The target is the low affinity immunoglobulin gamma Fc region receptor II-like protein of Melospiza melodia melodia.

Target sequence: MQILVEPPWRPAVLWDRVTLTCPGSGTAGATTWYKDGQLWWQEGPDNFTAIERGTYMCHRPGTGLSPPVVVSDDLLVLQVPAGVLLEGDTMTLRCRCGHWNHIVTRVQFYQDEKEVRGFINRTELSLFPLQLHHSGHYSCGGLVGSWQSRSAAVTVKVYGEHFHGWNSSLLTPPMTLPSRLRVTVLTSSLLP

Starting minibinder: DLREQFLESLEDMIENNIEILKDFIEQAKEMSPSFAIEQARKLRERFQERLEKHIEFYLAEAQ

Computed backbone of the complex, before any changes:
């Protein structure tokens, strides 16, 4: 179970008026929210707009504690798409100011502390087609006005398109790992 | 022009703060009174921090 983030970027940025949703059955007032490891909003709503930076977790009756979601307002933030990233996908990295909507210039993207790509006036880098070796710890550096800054690192894991727990045939699961959608189908049957 | 950049970003910040306040007002209807007041205090601190950082940034750029 994973908190849903809108807009769907991680870490989330406070400027975006980020909505966090604790997924599950729709009983209002049944969600417990934690912030920075502490009970924060007991018997809360399924979703809310974050007004404070921090690390959020949630649970609902019958579910375990969610993985954490970071809401940041650092001067410079590296964002990647929320959710699972597969081989063949496009991954867009965004290097942005987290305080307000300010232009970032002279952006440098890093993977595992090695320079990947730099731009004078562009703040996004798209990696396509995504490959397993694109996994790693990404960060960006850049100028916000005259201030040189460096973002916190974001861990990215790229999964193979053929990843699969079990096949769906009801008979013999294949050893091949299917896409996200096919993994769901194959854990129950051979093919839809 | 630095002045234009300052004023445009200030307008953007004011608009964003207003939308955050609207979201908060709706959410506070589901909070206990003490929780709502505490969250409102944190929201005020957030708006103050944004303004302070914005001013300090542009003062530094003006040097």

All structures and binding effects here come from computed models of the complex, not from measurements.

## Step 1: positions 19 and 35

E to D at position 19 with F to R at position 35 is predicted to be harmful. The shorter D19 still touches target R17 but loses the salt bridge. R35 keeps the contacts with target W40 and W41 and adds a hydrogen bond to the W40 backbone, while binder Q39 loses W40. The starting design remains the running best.

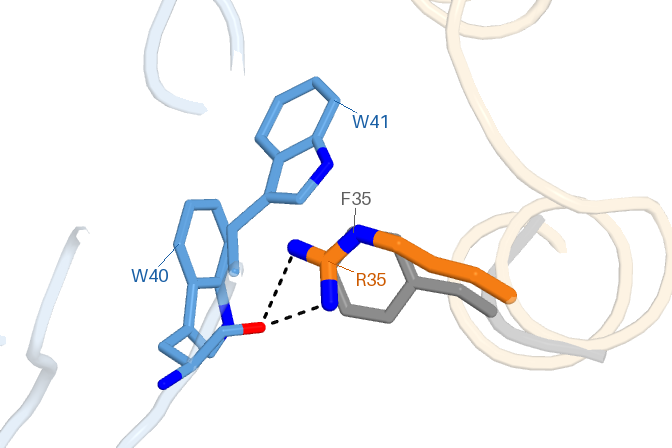
F to R at position 35 beside target W40 and W41, with the old side chain gray, the new one orange and target residues blue. Here and below, any dashes link polar atoms that lie close in one sampled model; some don't hold up in repeat predictions, and the text doesn't count them.

## Step 2: positions 19, 60 and 61

E to L at position 19, A to E at 60 and E to S at 61 are predicted to be harmless, but are not kept. L19 meets target R17 without a salt bridge, and S61 gives up the hydrogen bonds to target S146. E60 still touches target W147, and binder I20 gains contact with R17, which may compensate.

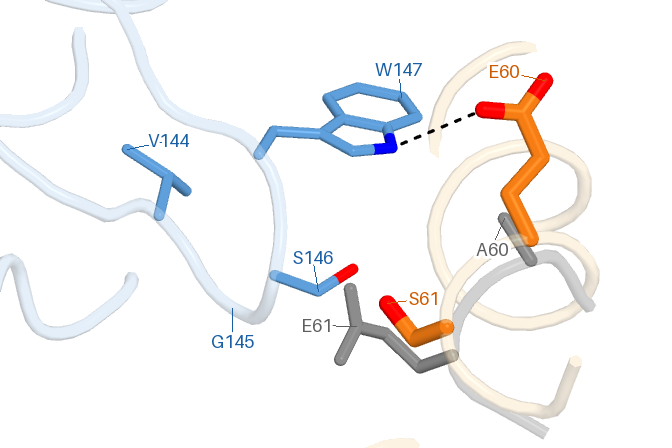
E to S at 61 and A to E at 60, with target V144, G145, S146 and W147.

## Step 3: positions 19, 24 and 60

E to F at position 19, F to L at 24 and A to G at 60 give a large predicted loss. The salt bridge to target R17 goes, L24 loses a faint contact with target I51, and G60 has no side chain to offer target W147. Glycine may also weaken the helix.

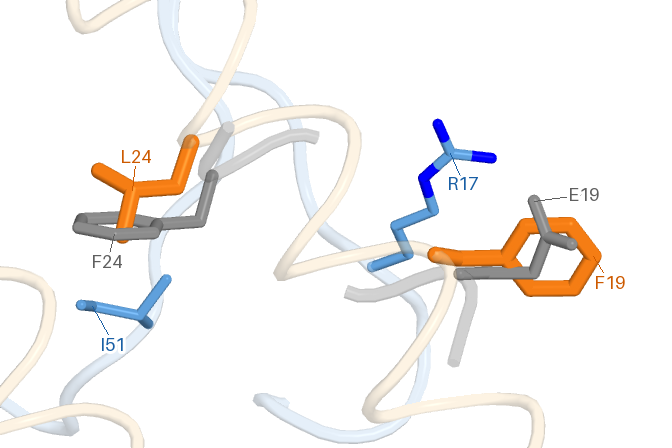
E to F at 19 and F to L at 24, with target R17 and I51.

## Step 4: positions 13 and 23

M to V at position 13 with D to H at 23 leaves predicted affinity about the same. Binder positions 19 and 23 both lose their salt bridges to target R17. Possibly offsetting that, V13 touches target W100 as well as W15, and binder I20 settles against R17. The pair is not kept.

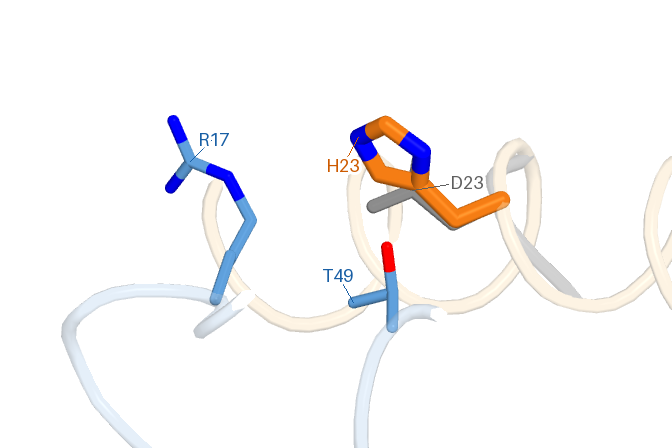
D to H at 23, with target R17 and T49.

## Step 5: positions 23, 35 and 49

D to V at position 23, F to H at 35 and E to K at 49 are expected to reduce affinity sharply. The complex cannot be modelled reliably, so only the old contacts offer clues: the mutations remove the acids paired with target R17 and R53, and the phenyl ring against target W40 and W41.

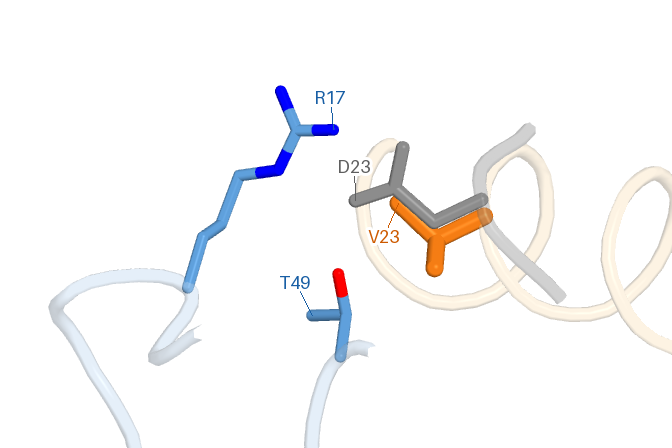
D to V at 23, with target R17 and T49.

## Step 6: positions 13 and 20

M to F at position 13 with I to E at 20 is a predicted loss. F13 keeps the contact with target W15, but E20 only grazes target R17, A50 and I51, and binder E19 loses its salt bridge to R17. An extra acid here may disturb the existing pairing.

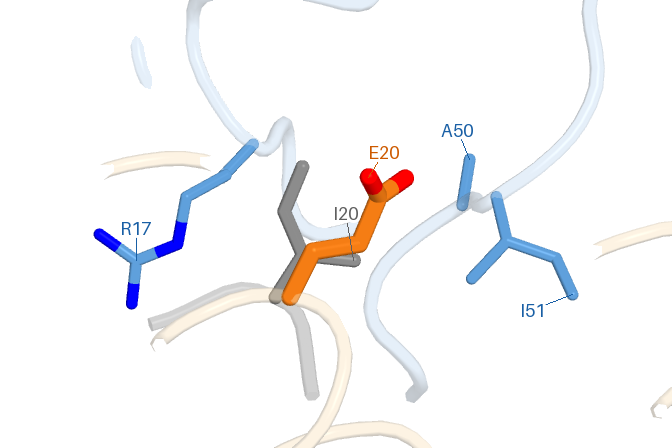
I to E at 20, with target R17, A50 and I51.

## Step 7: positions 12, 60 and 61

D to Q at position 12, A to L at 60 and E to N at 61 are predicted to be very harmful. The binder shifts, leaving Q12 hardly touching target W15 and N61 without hydrogen bonds to target S146. Binder E19 loses its salt bridge to target R17, and binder F57 leaves target W100. The bulkier L60 against target W147 might drive the shift.

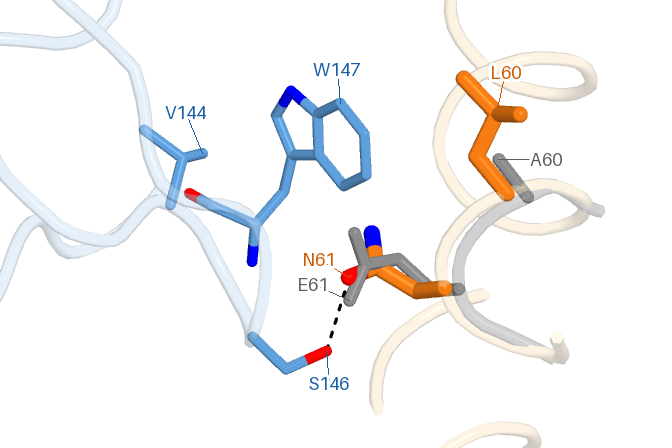
E to N at 61 and A to L at 60 near target V144, S146 and W147, with the old binder laid onto the new pose.

## Step 8: positions 35 and 57

A large predicted loss follows F to I at position 35 and F to Y at 57. No trustworthy binding arrangement emerges. Binder F35 lay against target W40 and W41, and F57 among target W100, H102, V144 and W147, where an added hydroxyl may fit poorly.

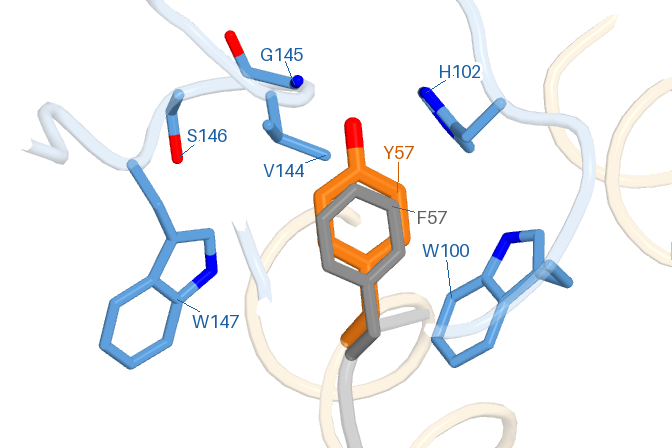
F to Y at 57, laid onto the earlier design's pose, with target W100, H102, V144, G145, S146 and W147.

## Step 9: positions 19 and 53

E to D at position 19 with K to N at 53 is expected to enhance affinity. Binder K53 sat close to the like charge of target R53, whereas neutral N53 rests against target H99. D19 keeps the salt bridge to target R17 this time, so relief of repulsion is the likelier explanation. Both mutations enter the running best.

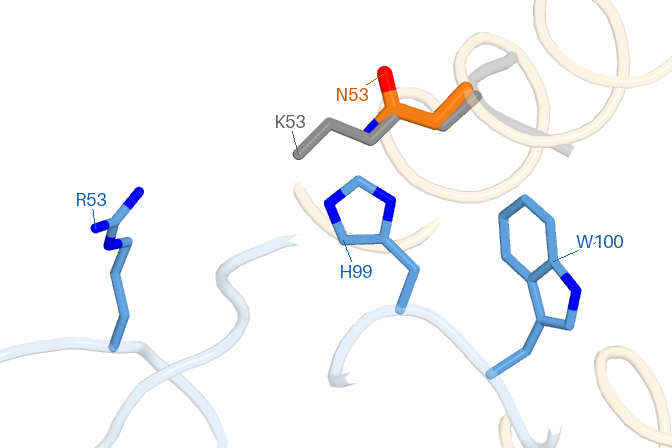
K to N at 53, with target R53, H99 and W100.

## Step 10: positions 23 and 35

D to V at position 23 with F to D at 35 is predicted to be very harmful. V23 touches target T49 and I51 but cannot pair with R17. The small, charged D35 abandons target W40 and W41, and binder Q27 loses target F48 and T49, suggesting that this end of the interface loosens.

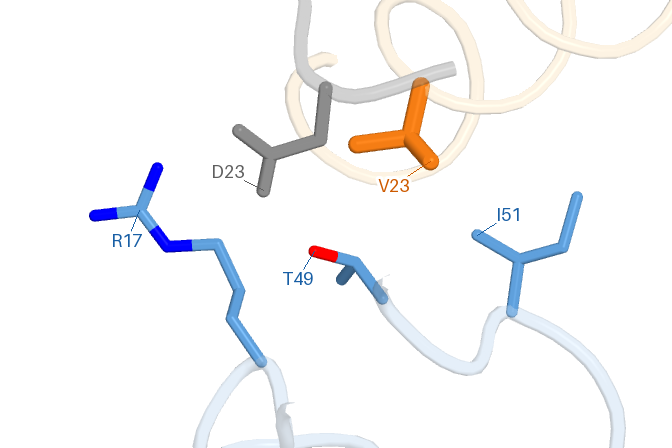
D to V at 23, with target R17, T49 and I51.

## Step 11: positions 23, 24 and 58

D to E at position 23, F to M at 24 and Y to T at 58 bring a large predicted loss. The binder's placement becomes too uncertain to read new contacts. Previously D23 paired with target R17, F24 lay against target I51, and Y58 only brushed target W100 and H102.

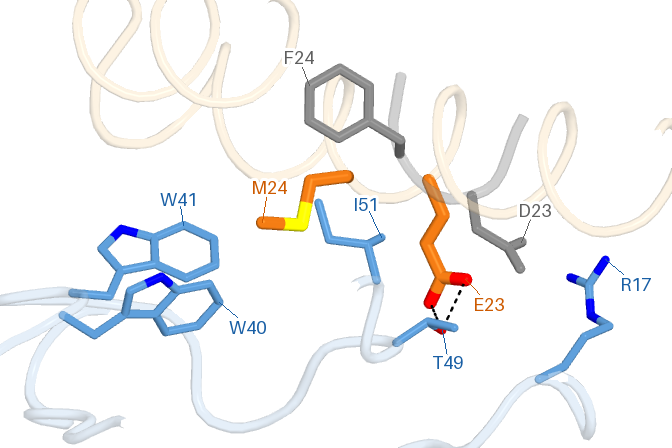
D to E at 23 and F to M at 24, with target R17, W40, W41, T49 and I51.

## Step 12: positions 9 and 57

S to K at position 9 with F to Q at 57 is expected to reduce affinity greatly. K9, like S9, makes only glancing contact. Q57 keeps target H102 and W147 but loses W100, V144 and G145, and binder E61 lets go of target S146. A polar amide probably fills this largely hydrophobic site poorly.

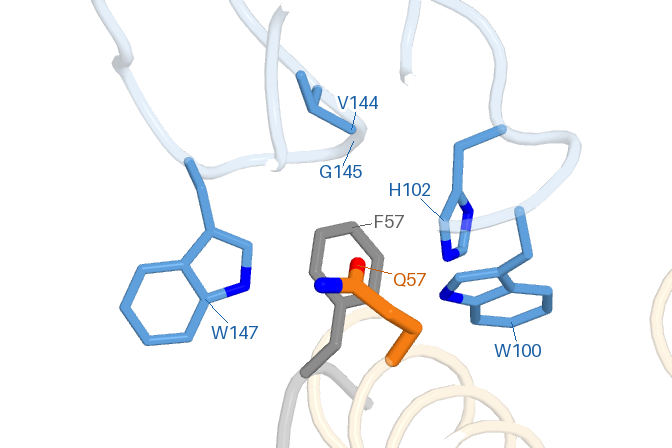
F to Q at 57, with target W100, H102, V144, G145 and W147.

## Step 13: positions 19, 35 and 61

D to E at position 19, F to Q at 35 and E to Q at 61 amount to a large predicted loss. E19 makes no salt bridge to target R17, Q35 scarcely reaches target W41, and Q61 loses the hydrogen bonds to target S146 and W147. Both ends of the interface thus give up contacts.

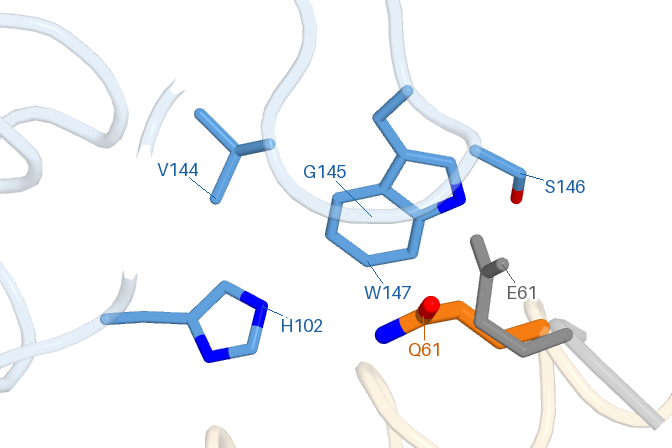
E to Q at 61, with target H102, V144, G145, S146 and W147.

## Step 14: positions 35, 43 and 53

F to R at position 35, L to Y at 43 and N to E at 53 are predicted to be helpful. R35 lies along target W40 and W41, hydrogen bonding to the W40 backbone. The larger Y43 reaches target W15 as well as I51, while binder D12, M13 and N16 stop packing against W15. E53 hydrogen bonds to target H99 and touches W100 and W147.

All three join the running best. R35 made the same contacts in step 1's predicted loss, so its own contribution is unclear.

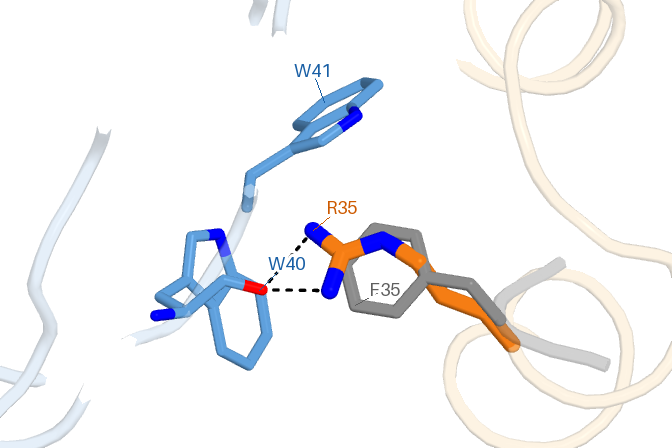
F to R at 35, with target W40 and W41.

## Step 15: positions 43 and 53

Y to K at position 43 with E to F at 53 is expected to reduce affinity substantially. K43 gains a salt bridge to target E52 but loses W15. F53 touches target L75, W100 and W147 but cannot hydrogen bond to H99. The new contacts apparently do not replace the old.

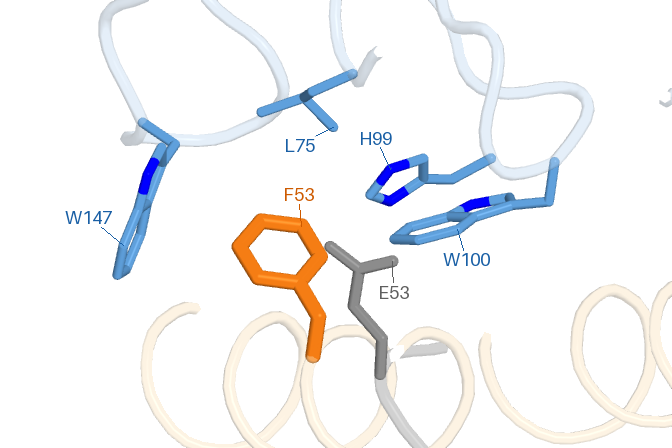
E to F at 53, with target L75, H99, W100 and W147.

## Step 16: positions 27, 35 and 61

Q to N at position 27, R to N at 35 and E to A at 61 are predicted to be very harmful. The model finds no dependable placement. The old side chains hydrogen bonded to the target backbone at T49, W40 and S146 respectively; the shorter asparagines may not reach, and alanine has no polar group.

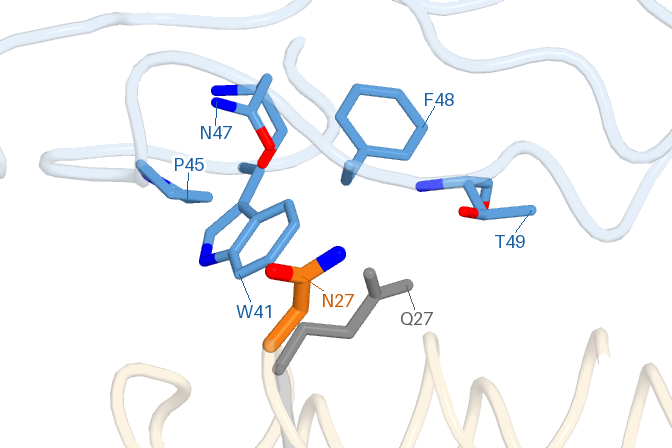
Q to N at 27, with target W41, P45, N47, F48 and T49.

## Step 17: positions 23 and 61

D to E at position 23 with E to Q at 61 gives a predicted loss. The longer E23 still touches target R17 and T49 but loses the salt bridge and hydrogen bond, although binder D19 now pairs with R17. Q61 loses both hydrogen bonds to target S146. Even conservative mutations seem to upset these polar contacts.

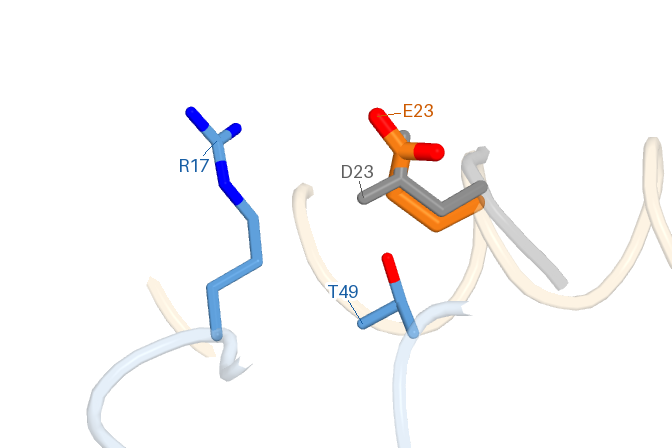
D to E at 23, with target R17 and T49.

## Step 18: positions 30, 47 and 50

E to I at position 30, F to M at 47 and R to K at 50 produce a large predicted loss. I30 gains contact with target W41 and P45, and M47 still meets target W15. K50 keeps target W15 and H99 but loses the salt bridge to D73, the clearest change, though it may not explain the whole drop.

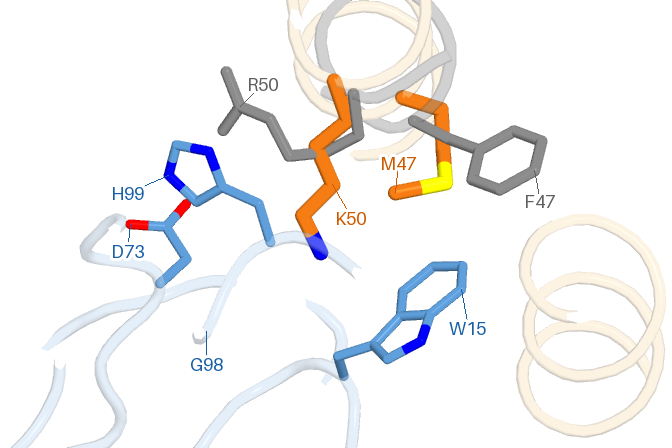
R to K at 50 and F to M at 47, with target W15, D73, G98 and H99.

## The overall best

The step 14 design is the best, a large predicted gain over the start with a confidently modelled interface. It carries D19, R35, Y43 and E53.

Final sequence: DLREQFLESLEDMIENNIDILKDFIEQAKEMSPSRAIEQARKYRERFQERLEEHIEFYLAEAQ

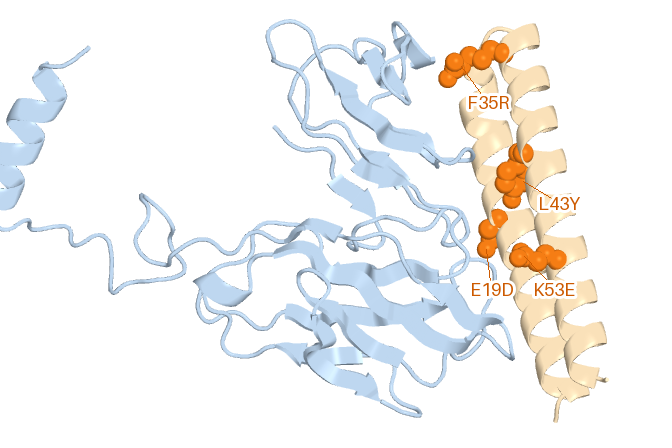
The final complex, with the target pale blue, the binder pale orange and side chains that differ from the start as orange spheres.

## What the target wants

The predictions favor covering the target's tryptophans with large side chains: binder F57 against W100 and W147, Y43 and F47 against W15, and R or F at 35 against W40 and W41. Around these, they favor precise polar pairings: binder D23 with target R17 and T49, Q27 with the T49 backbone, R46 and R50 with D73, E53 with H99, and E61 with S146.

They argue against lysine at binder position 53 near target R53, smaller side chains at 35, and replacing F57 or R50. Positions 19, 23 and 61 each tolerate a replacement in some combination. Since every step changes several residues, these preferences remain inferences.